Designing a minibinder for a Terriglobia cytochrome c domain protein

The target is the Cytochrome C Planctomycete-type domain-containing protein from Terriglobia bacterium.

Target sequence: MRLALFLFAAPLFAKVNFVRDVKPILETYCVRCHGDERAMKHFRVDRKEWAMRRITPGNPDDSTLYLSAKTGFMPPGPEKIPPERLETLRRWIAEGARWPKNLQLRPAPR

Starting binder sequence: GVTESDLSPMGDLSVEEALDLLRRHKRVNERNTRRLIAELRAEGDDEDADRVEATLARDLEEFEAMFAILERRRAAQ

Here is the predicted structure of the unmutated complex.
């Protein structure tokens, strides 16, 4: 039996789950400056309709939410989104960027 | 050049790289926002569409201001 396990870098997750996987990322890194209480650059990420202005479902490379995080442009300062969380965002967008109806994000506690 | 707090996250980018990133942000924001507006109008939600149009207008003014800052930096090189 070959060690096909080398191909399991992103193993058993068939689909990214928004509430489990994406919500914590956005609440930790984005909503503090792009939420209801603060909407820097007139960009909100705390509600689906506003976030979709920076997300092209199915196309991470055309989604400036992801591109800004990937390049390190956002968030500002030294705390950047870790590579595994960036990959989660990429996969979520590639899978269609599903976002539960009427779910609003809140800033993560510090 | 001018150091402006709204552009400080771009401090490690060359002026040309910052301009390219800003152009992509403007393009994506404008396209996706106009798509949202069109969807709202097709559903008869004209009041919401008008609010989103006003938001887009403010975004475009802000992009123009940031472009002006970066163009001045480029001219100073």
């Amino acid at each position: 039996m070959r060690l096909a396990l080398f191909l399991f870098a992103a193993p058993l997750f068939a689909k990214v789950n928004f509430v489990r996987d994406v919500k914590p990322i956005l609440e930790t890194y984005c909503v503090r400056c792009h939420g209801d209480e603060r909407a820097m650059k007139h960009f909100r990420v705390d509600r689906k309709e506003w976030a979709m202005r920076r997300i092209t479902p199915g196309n991470p490379d055309d989604s400036t939410l992801y591109l800004s995080a990937k390049t390190g442009f956002m968030p500002p300062g030294p705390e950047k989104i870790p590579p595994e969380r960036l990959e989660t965002l990429r996969r979520w967008i590639a899978e269609g960027a599903r976002w539960p109806k009427n779910l609003q994000l809140r800033p993560a506690p510090r | 050049g001018v150091t402006e707090s709204d552009l400080s996250p771009m401090g490690d980018l060359s002026v040309e790289e910052a301009l390219d990133l800003l152009r992509r942000h403007k393009r994506v924001n404008e396209r996706n926002t106009r798509r949202l507006i069109a969807e709202l109008r097709a559903e008869g939600d004209d009041e919401d569409a008008d609010r989103v149009e006003a938001t887009l207008a403010r975004d475009l003014e802000e992009f123009e201001a940031m472009f002006a800052i970066l163009e001045r930096r480029r001219a100073a090189q």

Every structure and outcome described here is a computational prediction, not a measurement.

1. What happens when the starting binder takes M10S and T55Y? Its M10 rests on target F73, while T55 only grazes target H42 and R53. The pair is predicted to destabilize the complex, so the starting sequence remains the working design. The variant cannot be placed reliably on the target, leaving no contacts to inspect. Losing the nonpolar methionine or crowding the interface with tyrosine could each be responsible.

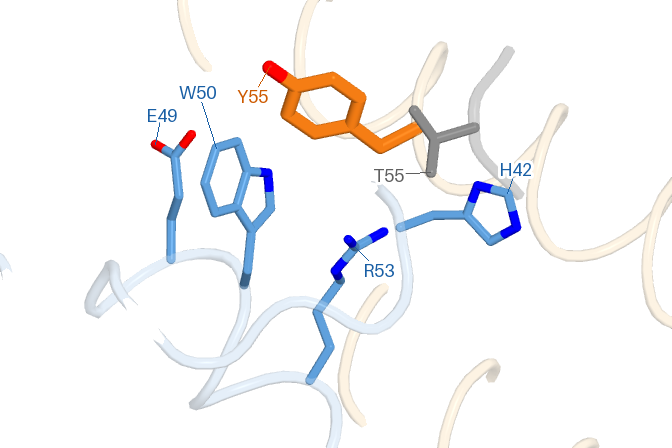
Binder T55Y with target H42, E49, W50 and R53; close-ups show the old side chain in gray, the new one in orange and target residues in blue. Here and below, any dashes link polar atoms that lie close in one sampled model; the description keeps to bonds found in a majority of the models.

2. Does the charge reversal R35E matter? Binder R35, on the second helix, has no consistent partner on the target. The design scores below the working design and is dropped. Its binding position is uncertain, so contacts cannot explain the result, though the reversal may upset the charge balance around this helix.

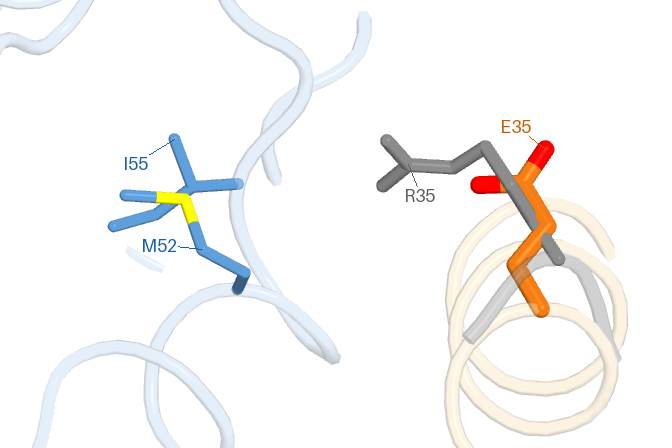
Binder R35E beside target M52 and I55.

3. How does the binder fare with D6N, H25I and D59F? Its D6 and D59 form salt bridges with target K41 and R53, respectively, and H25 lies against target T64 and F73 while hydrogen bonding to S68. This design is expected to be a weaker binder and is set aside. No dependable bound arrangement emerges. Removing several polar interactions at once is a plausible cause, but no single substitution can be blamed.

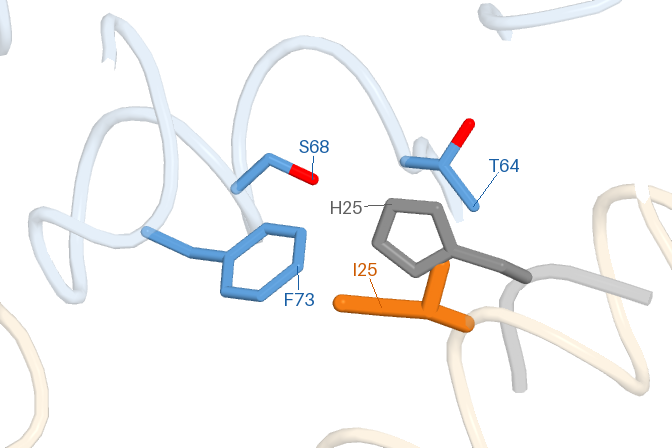
Binder H25I with target T64, S68 and F73.

4. What do P9F and N29L do together? Binder P9 touches target F73 and P76, and N29 hydrogen bonds to target R53 and leans on R54. The pair is predicted to stabilize the complex, and both enter the working design. F9 now meets target F73 and M74, while L29 lies along target R53. Binder D59 replaces R58 against target H42, and binder N32 loses its hydrogen bond to the target M52 backbone. Better nonpolar packing may explain the gain, since even arginine offers a hydrocarbon stem, but the two contributions cannot be separated.

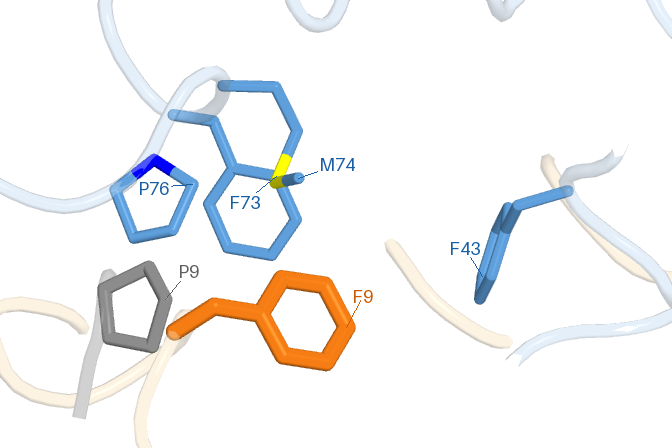
Binder P9F among target F43, F73, M74 and P76.

5. What follows from the smaller side chains of L21V and F63S? Binder L21 contacts target F73, whereas F63 has no regular contact with the target. The design scores about level with the working design, and neither substitution is kept. V21 still reaches F73, which may be why little changes. Binder H25 switches its hydrogen bond from target S68 to R54, and binder D59 leaves target H42.

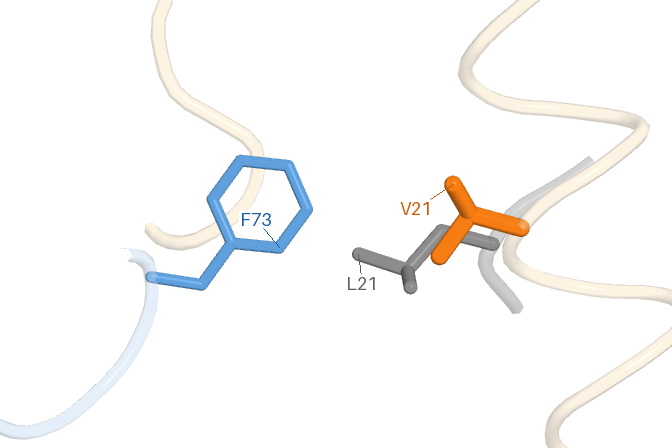
Binder L21V next to target F73.

6. How do R24L, T33S and E62D affect the complex? Binder R24 hydrogen bonds to the backbone of target D61 and touches L67, T33 sits against target R53, and E62 both contacts and hydrogen bonds to target H42. The result scores above the working design and replaces it. S33 stays against R53, but L24 only brushes target T64 and L67, and binder D62 hardly reaches H42. Binder F9 loses target M74, binder L21 loses target F73, and binder D48 approaches the like-charged target E49. These contacts do not explain the improvement.

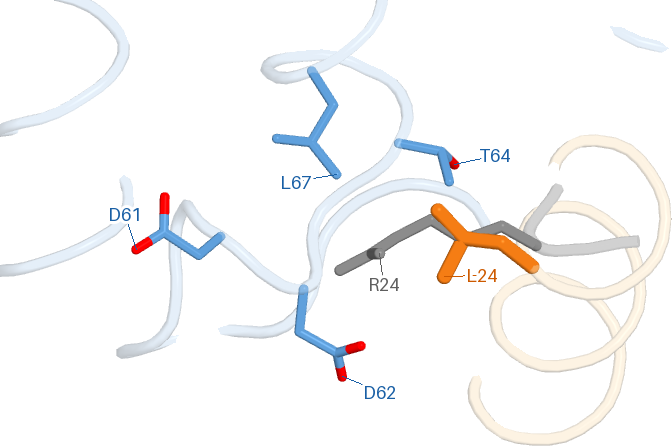
Binder R24L with target D61, D62, T64 and L67.

7. Does R27K make a difference? In the working design, binder R27 makes no lasting contact with the target. Predicted stability is essentially unchanged, and arginine stays. Lysine finds no regular partner either, and it preserves the positive charge, which probably accounts for the neutral result.

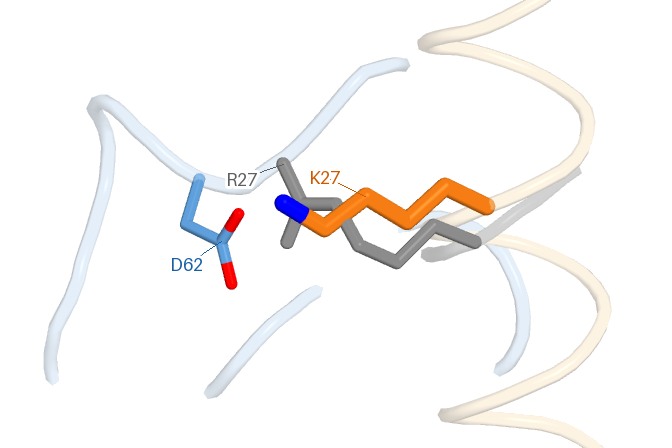
Binder R27K near target D62.

8. What is the effect of L36F? Binder L36 rests against target E49. The substitution is predicted to destabilize the complex and is not kept. F36 still touches E49, binder L21 regains target F73, and binder D48 is no longer close to E49. None of this looks harmful, so the cause is unclear, although a large, rigid ring may fit this spot poorly.

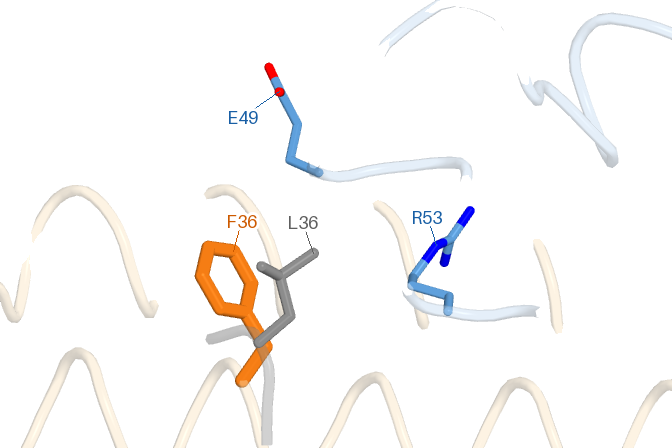
Binder L36F beside target E49 and R53.

9. What comes of combining M10F with L29M? Binder M10 now has no consistent target contact, while L29 lies against target R53 and R54. The design is expected to bind about as well as the working design, which is retained. F10 just skims target F73, and M29 contacts R53 alone. Methionine may be an adequate nonpolar stand-in for leucine, though offsetting effects cannot be excluded.

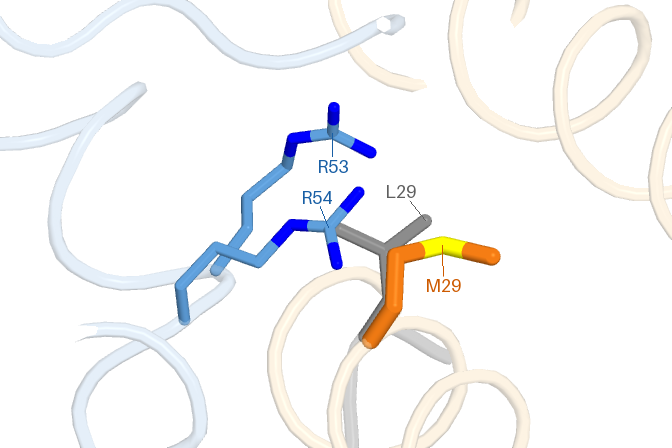
Binder L29M with target R53 and R54.

10. How does a negative charge fare in L29D? The binder's leucine packs against target R53 and R54, both positively charged. The aspartate version is expected to be a weaker binder, so leucine stays. D29 does form salt bridges with the arginines, but the packing is gone. A charged group must shed water to make such pairs, and the bridges probably fail to repay that cost along with the lost nonpolar contact.

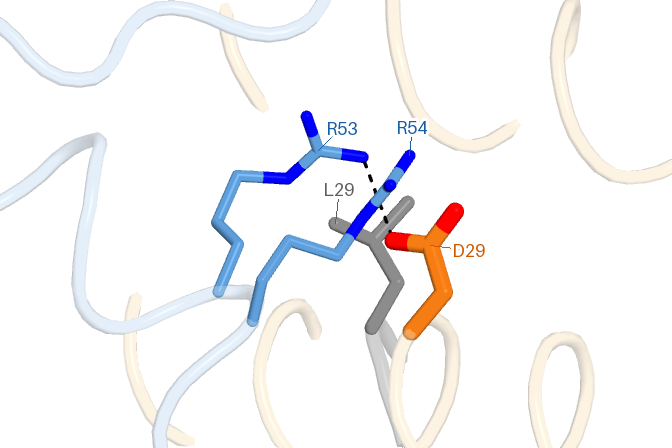
Binder L29D facing target R53 and R54.

11. What about L29E together with R58A and D62R? Binder L29 touches target R53 and R54, binder R58 has no regular partner, and binder D62 only grazes target H42. The combination scores below the working design and is discarded. E29 makes salt bridges to both arginines and lies against R54, while R62 contacts and hydrogen bonds to H42. Binder S33 loses its contact with R53. Charge at position 29 may again be costly, but this design does not isolate it.

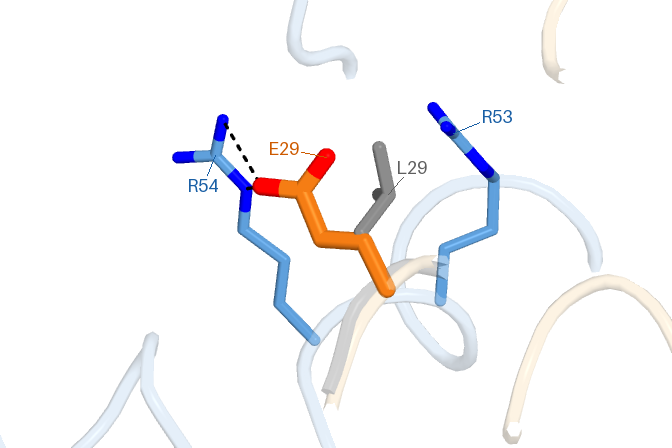
Binder L29E alongside target R53 and R54.

12. How does the complex respond to S33D and L36R? Binder S33 sits against target R53, and L36 against target E49. The pair is predicted to destabilize it and is not adopted. D33 forms a salt bridge with R53, but R36 finds no steady partner, despite being opposite in charge to E49. The binder shifts, bringing its M10, L13 and L21 onto target F73 and breaking the hydrogen bond from its N32 to target T56. That break, or the lost packing at position 36, may outweigh the gains.

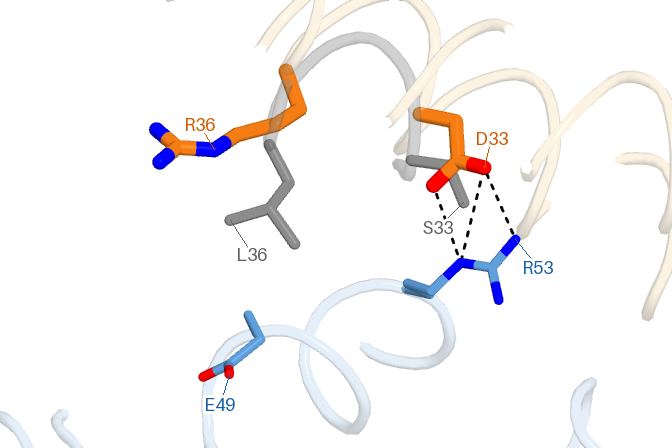
Binder S33D and L36R with target E49 and R53.

13. What does an aromatic ring do in D62Y? Binder D62, on the third helix, makes only glancing contact with target H42. The design scores roughly the same, and the working design stands. Y62 settles against H42, and binder D48 is no longer near target E49. Both changes look helpful, so the flat result suggests that these contacts count for little.

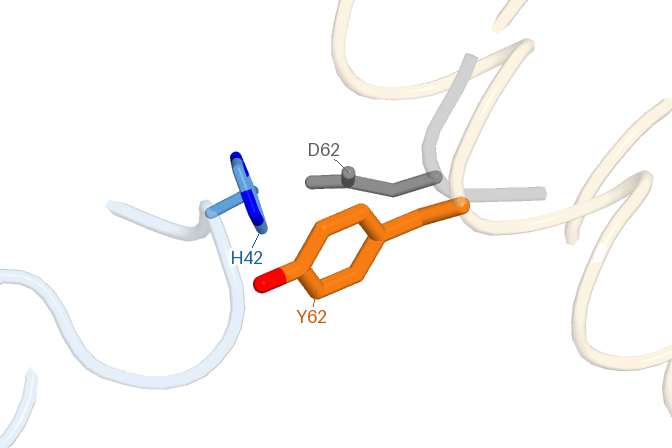
Binder D62Y next to target H42.

14. What does L29E do on its own? The leucine it replaces lies across target R53 and R54. The design is expected to be a weaker binder and is dropped. Binder E29 forms salt bridges with both arginines and keeps some packing on R53. Taken with L29D, this suggests that the site prefers a nonpolar partner to an acidic one of either length.

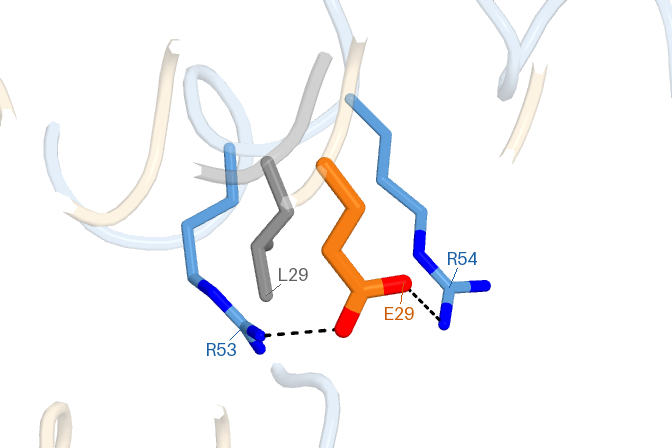
Binder L29E with target R53 and R54.

15. What changes with V28Q? Binder V28 rests on target T64. The design scores far below the working design, and valine is retained. Q28 hydrogen bonds to the side chain and backbone of target D62 and touches both D62 and T64. The binder moves, bringing its L13 and L21 against target F73 and its L24 against T64. The longer, polar side chain probably disturbs a close fit that the added contacts cannot replace.

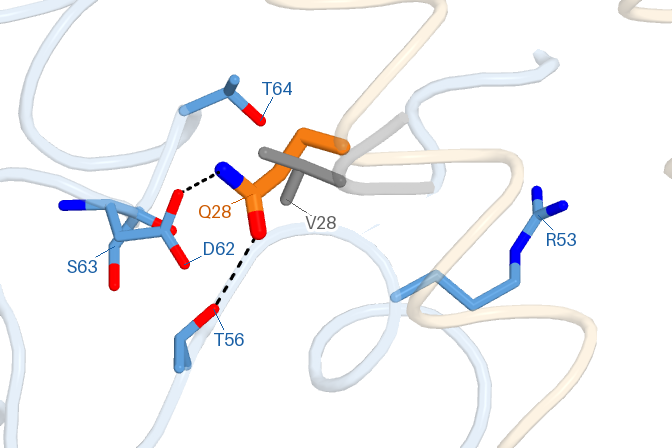
Binder V28Q among target R53, T56, D62, S63 and T64.

16. Where do L24I and R31Q leave the binder? Its L24 brushes target T64 and L67, while R31 has a hydrogen bond to target T56 and a salt bridge to target D62. Predicted binding stays about the same, and neither is carried forward. I24 grazes T64, and Q31 hydrogen bonds to both T56 and D62, suggesting that charge is dispensable here if polar bonding survives. Binder L21 also gains contact with target F73, binder V28 with target R54, and binder R35 hydrogen bonds to the target I55 backbone.

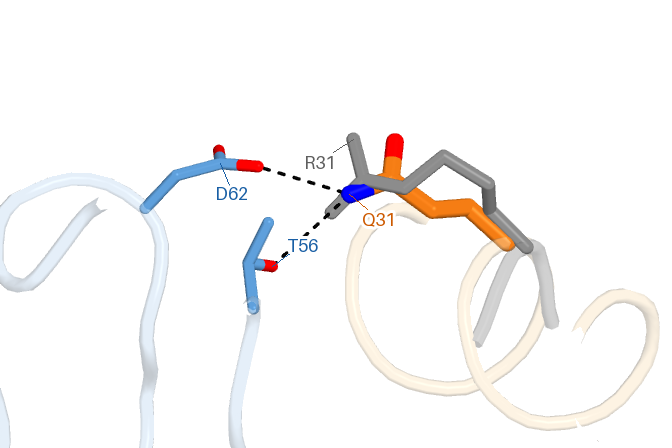
Binder R31Q beside target T56 and D62.

17. How does L36V compare? Binder L36 contacts target E49. The substitution is predicted to stabilize the complex greatly and joins the working design. V36 touches target M52 as well as E49. Its neighbor R35 now hydrogen bonds to the target I55 backbone and leans on P57, and binder L24 settles onto target T64. A compact side chain may let the helix seat more closely, which would also fit the poorer results with bulky phenylalanine and, alongside S33D, arginine.

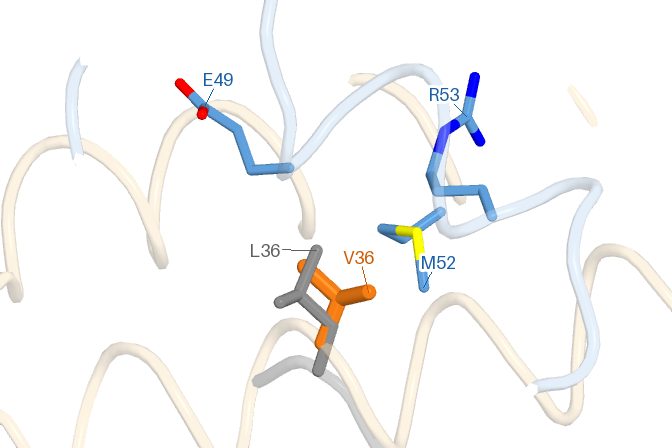
Binder L36V with target E49, M52 and R53.

18. What results from D6E and L29V? Binder D6 forms a salt bridge with target K41, and L29 lies on target R53 and R54. The design scores on a par with the working design, which stays in place. E6 scarcely reaches K41, and V29 contacts only R54. The bridge to K41 thus appears nonessential, and a smaller nonpolar residue seems tolerable at position 29.

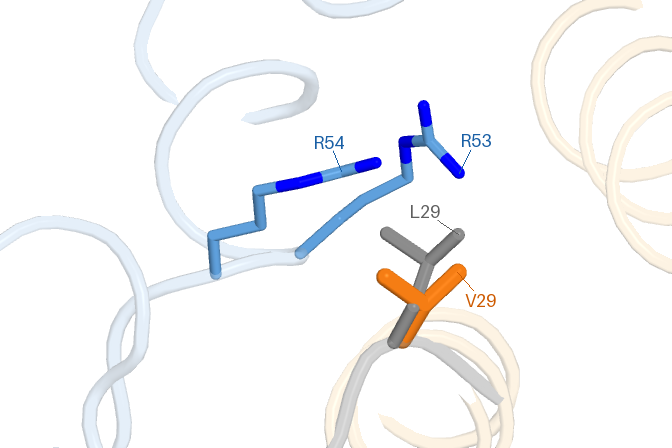
Binder L29V near target R53 and R54.

19. What happens with N32M? Binder N32 hydrogen bonds to target T56 and to the backbone of target R53 and I55, while also resting on R53. The design is expected to be a much weaker binder and is rejected. The binder adopts a different pose, with M32 against target T64. Methionine cannot reproduce the hydrogen bonds of the asparagine amide, which probably hold the helix in register.

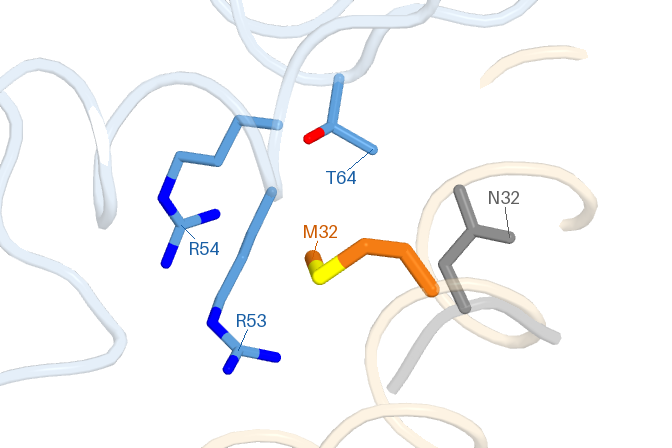
Binder N32M with target R53, R54 and T64, the earlier binder overlaid on the new pose.

The best design overall is design 17, which carries P9F, R24L, N29L, T33S, L36V and E62D. It scores far above the starting binder, and its interface is predicted with confidence.

Final binder sequence: GVTESDLSFMGDLSVEEALDLLRLHKRVLERNSRRVIAELRAEGDDEDADRVEATLARDLEDFEAMFAILERRRAAQ

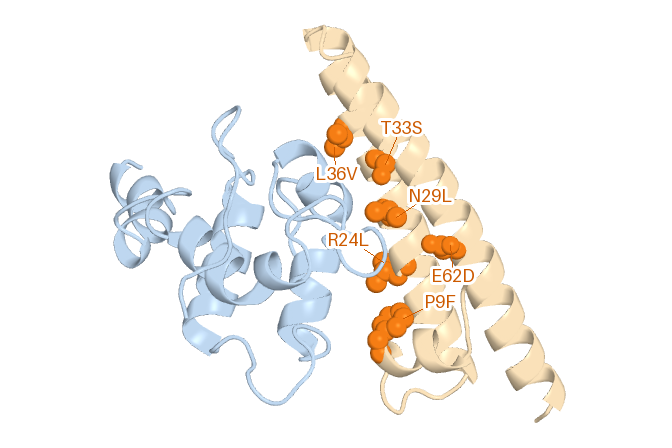
The whole final complex, with the target in pale blue, the binder in pale orange and side chains that differ from the start as orange spheres.

What does this target want from a binder? The predictions favor an interface carried by the binder's second helix, with asparagine at 32 hydrogen bonding to target T56 and the backbone of R53 and I55. Around it they favor compact nonpolar residues: valine at 28 against target T64, and valine at 36 against target E49 and M52. Binder position 29 suits a nonpolar side chain along target R53 and R54, with leucine retained and methionine or valine apparently tolerated.

Polar contacts flank this core. Binder position 31 reaches target T56 and D62 as either arginine or glutamine, S33 hydrogen bonds to target R53, and R35 bonds to the target backbone at M52 and I55. Farther out, binder F9 covers target F73, binder R51, V52 and T55 lie against target W50, and binder D59 pairs with target R53, though none of these outer positions is tested alone.

The predictions argue against methionine at binder position 32, glutamine at 28, bulky residues at 36 and acidic ones at 29 or 35. They also caution against trading nonpolar packing for polar bonds, since designs that gain salt bridges or hydrogen bonds that way at 28 and 29 are expected to bind more weakly.